# Nanobody mutations against bacterial ribonuclease H

A glutamate on a strand of bacterial ribonuclease H, the target, places a negative charge among tryptophan, methionine and alanine side chains.

Target: MKSVKLFSDGSCLGNPGAGGWAYILQYGDAIKKASGAEAMTTNNQMELTAAIMGLSALKQPCRVELFTDSEYVVKAISSWLAKWVATDFKGKKNADLWRRYLAAAAPHEIKASWVKGHAGHPQNEECDAMARAAAEAIKG

Starting nanobody: QLQLVESGGGLVQAGGSLRLSCTASGSTTSAGWFRQGPGKEREFVAYISEWFGDIYYADSVKGRFTISRDNAKNTLYLQMNSLKSEDTAVYYCAAQQGLINAKLVWGKGTRVTVSS

This is the structural model for those sequences.
């Protein structure tokens, strides 16, 4: 099973507002980047979408270390999601988006790591810039 | 290249109703309505997202406007009820095709004038 690093970030210019997402996948010297946008969304939706899109880009089962500055994403993956699944997401926001996450994540072994702001991960800084640029571009 | 054509604008008295339509030349994942009133910046009105399963409304139109779509016809609707003079604007349809490298495509707009 290959070990990969996934860096992800989301940005949103309002609540709701124009949002952007970005990821960087890294396996040794191989790098894949992508970004995108949604004209009306939330920051948590963009943060989670970035992780989903990065996982969905993997062509085989991997051991994935996910780096994000989203406490929402990290806490859910590391702790909350098991209970949310057991209760069929009763009373929880973004249930359908989390179901998309579970589908994308199913073949993989995932460890989520929280990254504080600009704490020395240039890939997360790049994801932040890409997500903001995508949000600004779709805003018009 | 995706193209959007709005229709249904016109002159209506306050308290009246109009239905705007926006026909797209192809399928979209998310679409909505924005408006620009006299001397104002363009503002969000309503937006529907297939990916997130969400519908958003601006606070100023909640309870009065309803966004809907007919995917078979590639058509987005805005039902506007209980119209007020402050709803006077050019209404723009906007849409995107997916989430990757997404760009919002805009229609040319349809004018709505609400008189008292």
């Amino acid at each position: 099973m290959k070990s990969v690093k996934l860096f992800s970030d989301g940005s949103c210019l309002g609540n709701p507002g124009a949002g952007g997402w970005a990821y960087i996948l890294q396996y040794g010297d191989a790098i894949k980047k992508a970004s995108g946008a949604e004209a009306m969304t939330t920051n948590n939706q963009m943060e989670l979408t970035a992780a989903i899109m990065g996982l969905s880009a993997l062509k085989q089962p991997c051991r994935v270390e996910l780096f994000t500055d989203s406490e929402y994403v990290v806490k859910a993956i590391s702790s909350w999601l098991a209970k949310w699944v057991a209760t069929d997401f009763k009373g929880k926001k973004n249930a359908d988006l989390w179901r998309r996450y579970l589908a994308a994540a199913a073949p993989h072994e995932i460890k989520a790591s929280w990254v504080k702001g600009h704490a020395g991960h240039p890939q997360n800084e790049e994801c932040d810039a890409m997500a903001r640029a995508a949000a600004e571009a779709i805003k018009g | 290249q995706l193209q959007l054509v709005e229709s249904g604008g016109g002159l209506v008295q306050a308290g009246g109703s109009l239905r705007l339509s926006c026909t797209a030349s192809g399928s979209t994942t998310s679409a909505g309505w924005f408006r620009q009133g006299p001397g104002k910046e363009r503002e969000f009105v309503a937006y529907i997202s297939e990916w997130f399963g969400d519908i958003y409304y601006a606070d100023s139109v909640k309870g009065r406007f309803t966004i809907s779509r007919d995917n078979a016809k590639n058509t987005l609707y805005l039902q506007m009820n209980s119209l007020k003079s402050e709803d006077t604007a050019v209404y723009y349809c906007a849409a995107q095709q997916g989430l990757i490298n997404a760009k919002l495509v805009w229609g040319k707009g349809t004018r709505v004038t609400v008189s008292s």

That glutamate is the target's Glu38. Residues belong to the nanobody unless marked as the target's, and numbering is sequential along each chain, with no antibody scheme. All structures and outcomes here are computed predictions, not experimental measurements.

## 1. Mutant K103R

Q: What does K103R do to affinity for the target?

A: It raises predicted affinity, and this mutant becomes the running best. In CDR3, Lys103 only grazes target Ile138, whereas arginine rests against target Ala137, perhaps through its longer reach.

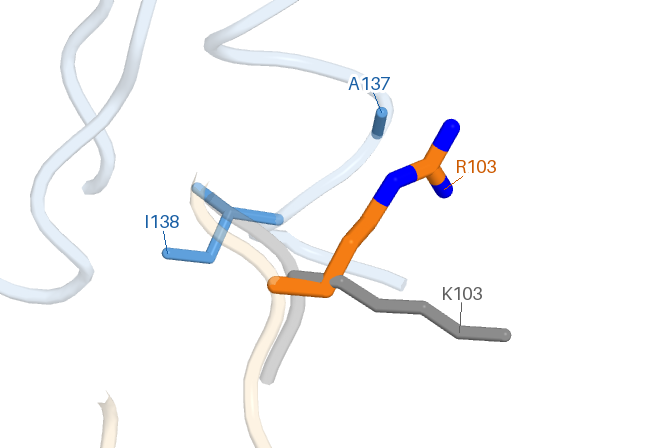
K103R near target Ala137 and Ile138, with the old side chain gray, the new orange and target residues blue. In every panel, a dashed line is a polar contact in that particular model; the description keeps to bonds found in a majority of the models.

## 2. Mutant I100V/N101S

Q: Which way does binding move with I100V and N101S?

A: Sharply downward, as modelled. In CDR3, position 100 leaves target Trp21, and position 101 loses its backbone hydrogen bond to target Ser35. Neighbouring contacts also go, suggesting a shifted loop.

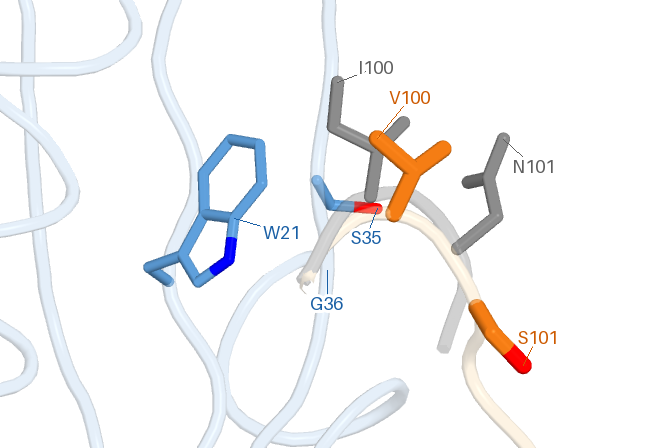
I100V and N101S near target Trp21, Ser35 and Gly36.

## 3. Mutant Y56R/I100P

Q: Where does Y56R with I100P stand against the running best?

A: Far behind in predicted binding. In CDR2, Arg56 keeps tyrosine's contact with target Pro16 but loses target Met40. Pro100 only skims target Trp21 and may distort the backbone, since Leu99 stops pairing with target Ala37.

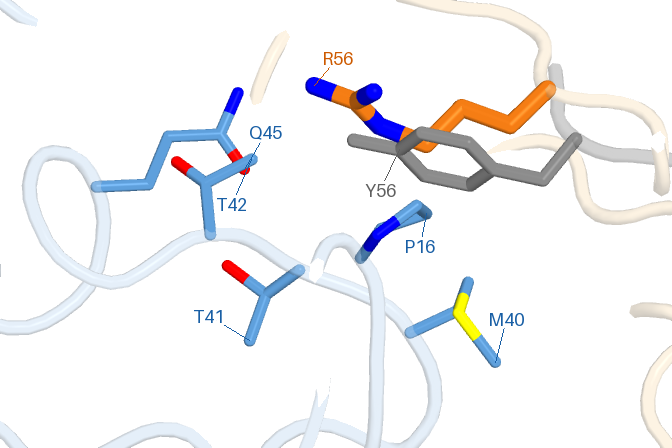
Y56R near target Pro16, Met40 and Gln45.

## 4. Mutant F52I/Q96W

Q: Is F52I with Q96W worth synthesizing for tighter binding?

A: No, it is predicted to bind far worse. Beforehand, CDR2's Phe52 lies against target Glu38, Gln45, Met46 and Leu97, while CDR3's Gln96 hydrogen-bonds to target Ala37, Glu38 and Ala39. The mutant cannot be placed reliably, so its contacts are unknown.

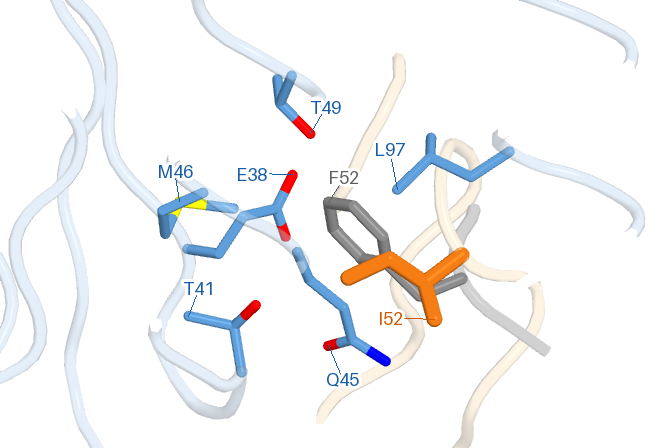
F52I near target Glu38, Gln45, Met46 and Leu97.

## 5. Mutant G98N/R103K

Q: Do G98N and R103K favour or disfavour binding?

A: They strongly disfavour predicted binding. Asn98 loses glycine's light touch on target Ala37, Lys103 gives up target Ala137, and Leu99 leaves target Trp21. CDR3 may need glycine's flexibility, though that mutation is not isolated.

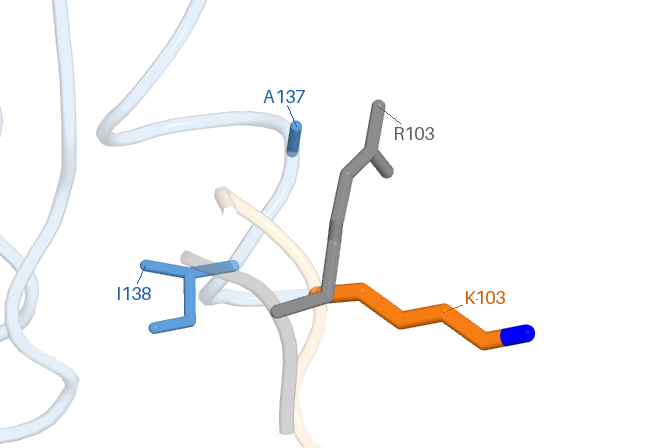
R103K near target Ala137 and Ile138.

## 6. Mutant S49K/F52Y

Q: Is S49K with F52Y better, worse or the same for binding?

A: Worse, by prediction. In CDR2, Lys49 trades serine's hydrogen bond to target Glu38 for bonds to target Met40, Thr41 and Gln45. Tyr52 keeps phenylalanine's packing and bonds to target Thr49. The extra bonds may not repay the cost of burying polar groups.

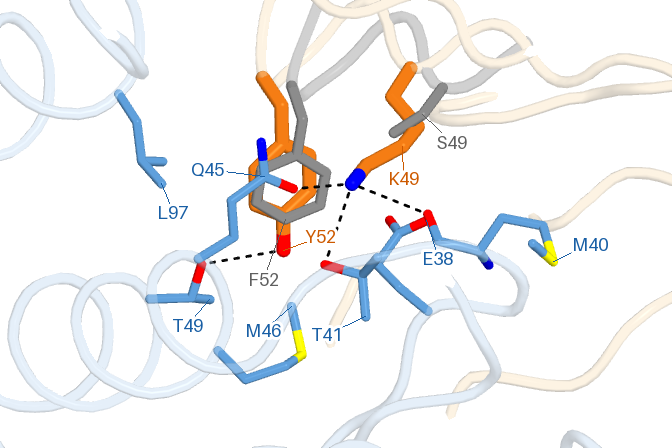
S49K and F52Y near target Glu38, Gln45 and Thr49.

## 7. Mutant A102S

Q: What does A102S do to affinity?

A: It reduces predicted affinity. Serine keeps alanine's packing against target Ala37 and adds a bond to its backbone. However, Gln96 loses its bond to target Glu38 and Arg103 leaves target Ala137, which may outweigh the gain.

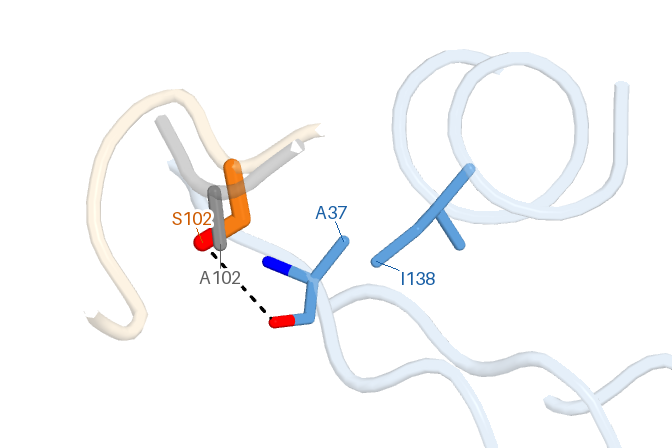
A102S near target Ala37 and Ile138.

## 8. Mutant Y47K/Y56I

Q: In which direction do Y47K and Y56I move binding?

A: Steeply downward, by prediction. At CDR2's edge, Lys47 forms a salt bridge with target Glu38 but loses tyrosine's contact with target Ala39, while Ile56 loses target Met40. Charge pairing seems a poor substitute for two broad rings.

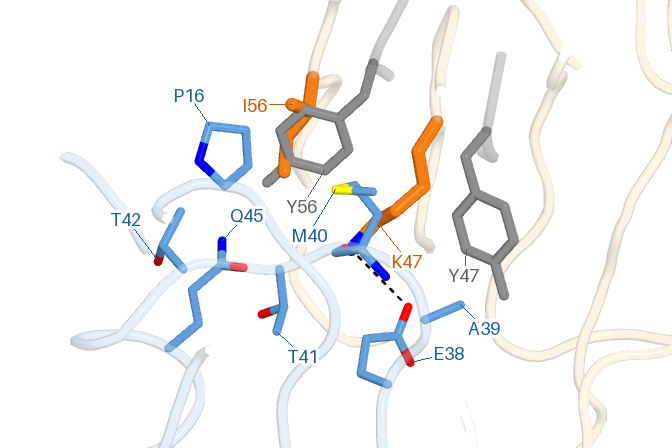
Y47K and Y56I near target Pro16, Glu38 and Met40.

## 9. Mutant N101L

Q: Where does N101L stand relative to the running best?

A: Far behind in computed binding. Leucine loses asparagine's backbone pairing with target Ser35 and merely brushes target Ile138, while Ile100 and Ala102 lose their packing. Asparagine probably supports the loop shape that pairing requires.

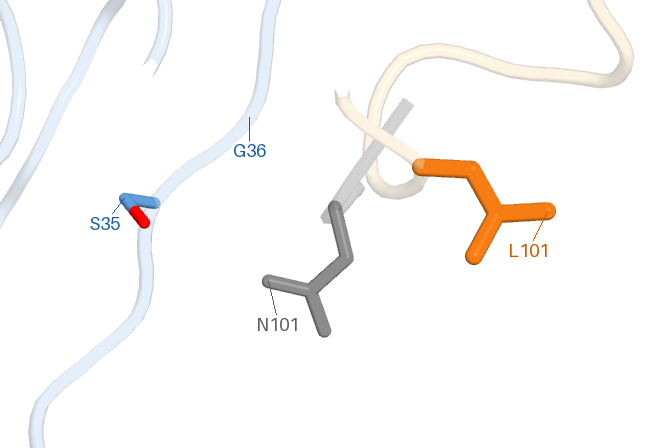
N101L near target Ser35 and Gly36.

## 10. Mutant G98R/A102R

Q: Is G98R with A102R worth making for tighter binding?

A: No, expected binding is far worse. Both positions give up target Ala37. Arg98 finds no lasting partner, and Arg102 reaches target Ser35, Ala134 and Ile138. Ser49 and Gln96 lose their bonds to target Glu38, suggesting that the bulk displaces the nanobody.

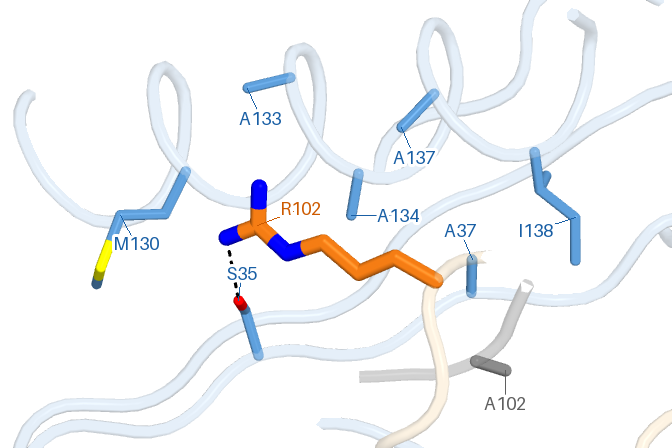
A102R near target Ser35, Ala37, Ala134 and Ile138.

## 11. Mutant Q96K/N101H

Q: Do Q96K and N101H favour or disfavour binding?

A: They heavily disfavour it, as modelled. Gln96 and Asn101 both hydrogen-bond along the target's Ser35 to Ala39 stretch. No dependable pose emerges to show what their replacements do.

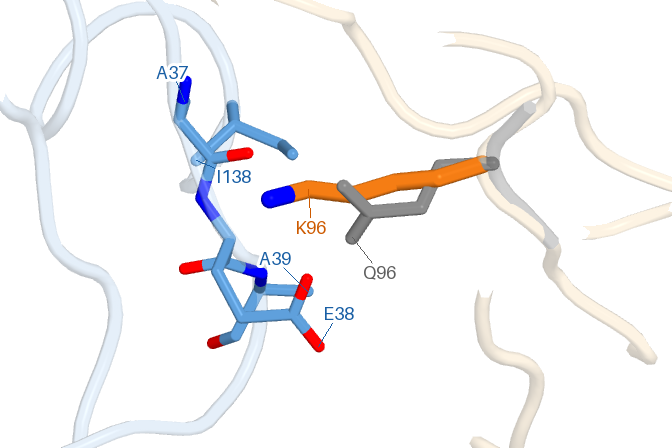
Q96K, overlaid on the earlier pose, near target Ala37, Glu38 and Ala39.

## 12. Mutant F52K/I100V

Q: Does F52K with I100V bind better, worse or the same?

A: Better, by prediction, and both mutations join the running best. Lys52 loses phenylalanine's contact with target Met46 but gains a plausibly helpful salt bridge with target Glu38 and a bond to target Met40's backbone. Val100 keeps isoleucine's packing against target Trp21, which casts suspicion on N101S in mutant 2.

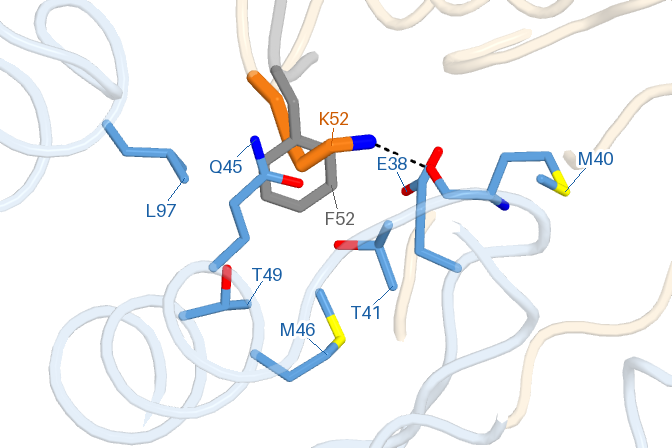
F52K near target Glu38, Met40 and Gln45.

## 13. Mutant S30D/W51P

Q: What do S30D and W51P do to affinity?

A: They greatly reduce predicted affinity, leaving no trustworthy pose. CDR1's Ser30 bonds to target Glu38, which could repel aspartate. CDR2's Trp51 covers target Ile52, Met53, Leu97 and Arg100, a surface probably too broad for proline.

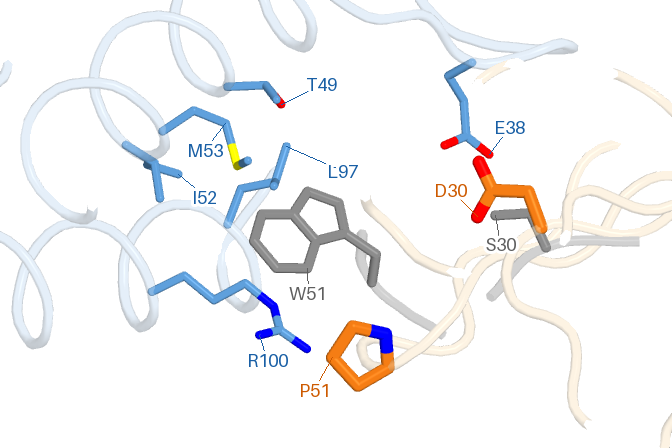
S30D and W51P, overlaid on the earlier pose, near target Glu38, Leu97 and Arg100.

## 14. Mutant Y56Q/N101D

Q: Which way does binding go with Y56Q and N101D?

A: Far downward, as computed. Tyr56 lies against target Pro16 and Met40 and bonds to target Gln45, while Asn101 pairs with target Ser35. The mutant's placement is too uncertain to show which replacement matters.

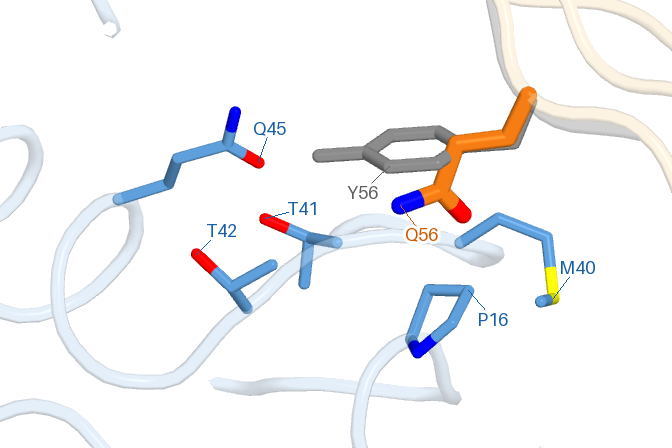
Y56Q, overlaid on the earlier pose, near target Pro16, Met40 and Gln45.

## 15. Mutant G53D/Y56N

Q: Where does G53D with Y56N stand against the running best?

A: Far behind in predicted binding, with no reliable pose. CDR2's Gly53 brushes target Asp96, so aspartate might be repelled there. Losing Tyr56's ring may also contribute.

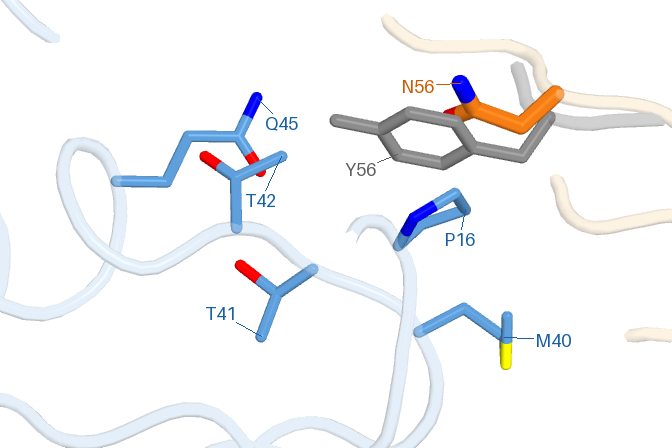
Y56N, overlaid on the earlier pose, near target Pro16, Met40 and Gln45.

## 16. Mutant N101L

Q: With Lys52 and Val100 present, is N101L worth synthesizing?

A: No, predicted binding is again far worse. The backbone bond to target Ser35 disappears, leucine finds no stable contact, and Ala102 and Arg103 lose their packing. The penalty thus holds in two backgrounds.

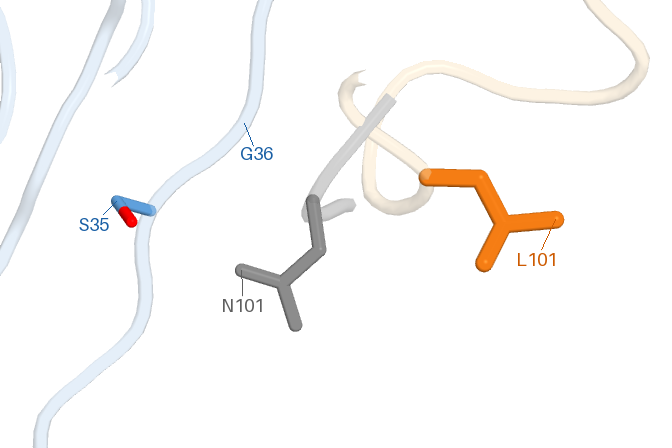
N101L near target Ser35 and Gly36.

## 17. Mutant A31M/K52S

Q: Do A31M and K52S favour or disfavour binding?

A: They favour predicted binding, and both are carried forward. CDR1's position 31 has no persistent target contact before or after, so contacts leave its role unexplained. Ser52 gives up the salt bridge and keeps only target Leu97. Its smaller size may let neighbours settle, as Tyr47, Glu50's backbone and Trp51 gain hydrogen bonds to target Glu38, Arg100 and Thr49, respectively.

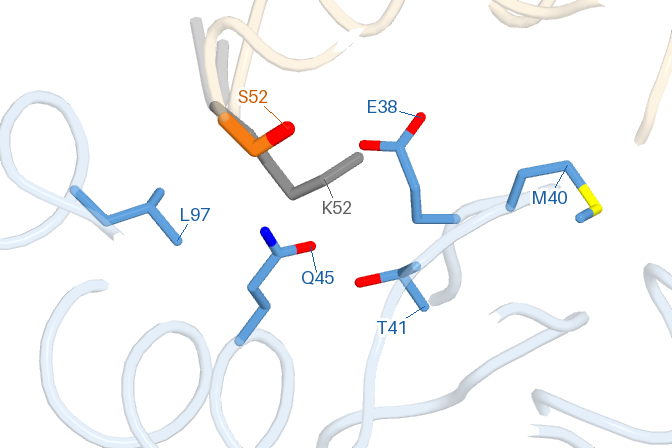
K52S near target Glu38, Gln45 and Leu97.

## 18. Mutant L99P/V100L

Q: Is L99P with V100L better, worse or the same for binding?

A: Far worse, as modelled. Pro99, lacking a backbone NH, loses leucine's contacts with target Trp21, Ala37 and Glu38. Leu100 takes them over while positions 101 to 103 lose theirs, suggesting that CDR3 slips by one residue.

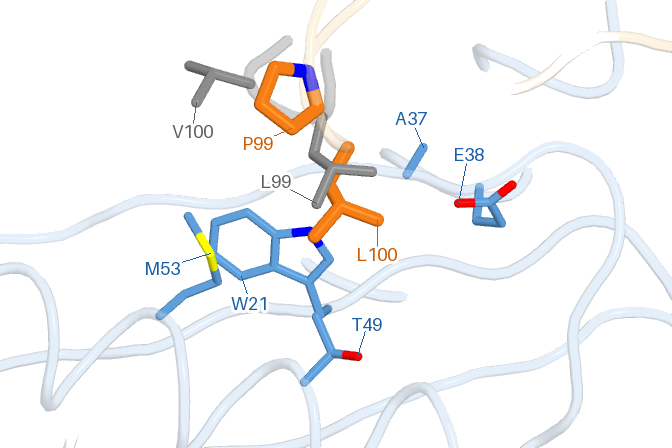
L99P and V100L near target Trp21, Ala37 and Glu38, with the old binder overlaid on the new pose.

## What this target wants

Mutant 17 is the best overall. It differs from the start by A31M, F52S, I100V and K103R, has a confidently modelled interface, and is predicted to bind far better.

Final nanobody: QLQLVESGGGLVQAGGSLRLSCTASGSTTSMGWFRQGPGKEREFVAYISEWSGDIYYADSVKGRFTISRDNAKNTLYLQMNSLKSEDTAVYYCAAQQGLVNARLVWGKGTRVTVSS

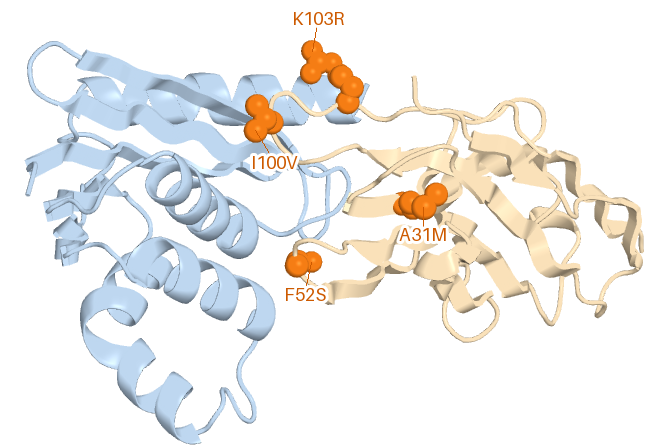
The whole final complex, with the target pale blue, the binder pale orange and side chains that differ from the start as orange spheres.

The predictions favour a CDR3 paired with the target's strand through the backbones of Leu99 and Asn101, with Gln96 adding hydrogen bonds. They favour aliphatic side chains at 99 and 100 against target Trp21, alanine at 102 and arginine at 103.

Around target Glu38, they favour the neutral hydroxyls of Ser30, Tyr47 and Ser49, and position 52 can be small, with no salt bridge needed. Aromatic rings cover the broader surfaces, with Trp51 on the target's helices and Phe44, Tyr47 and Tyr56 around target Met40.

The predictions argue against leucine at 101 and serine at 102. On evidence from paired mutations only, they also discourage proline at 51, 99 or 100, replacing Gln96, Gly98 or Tyr56, and adding acidic residues beside the target's carboxylates.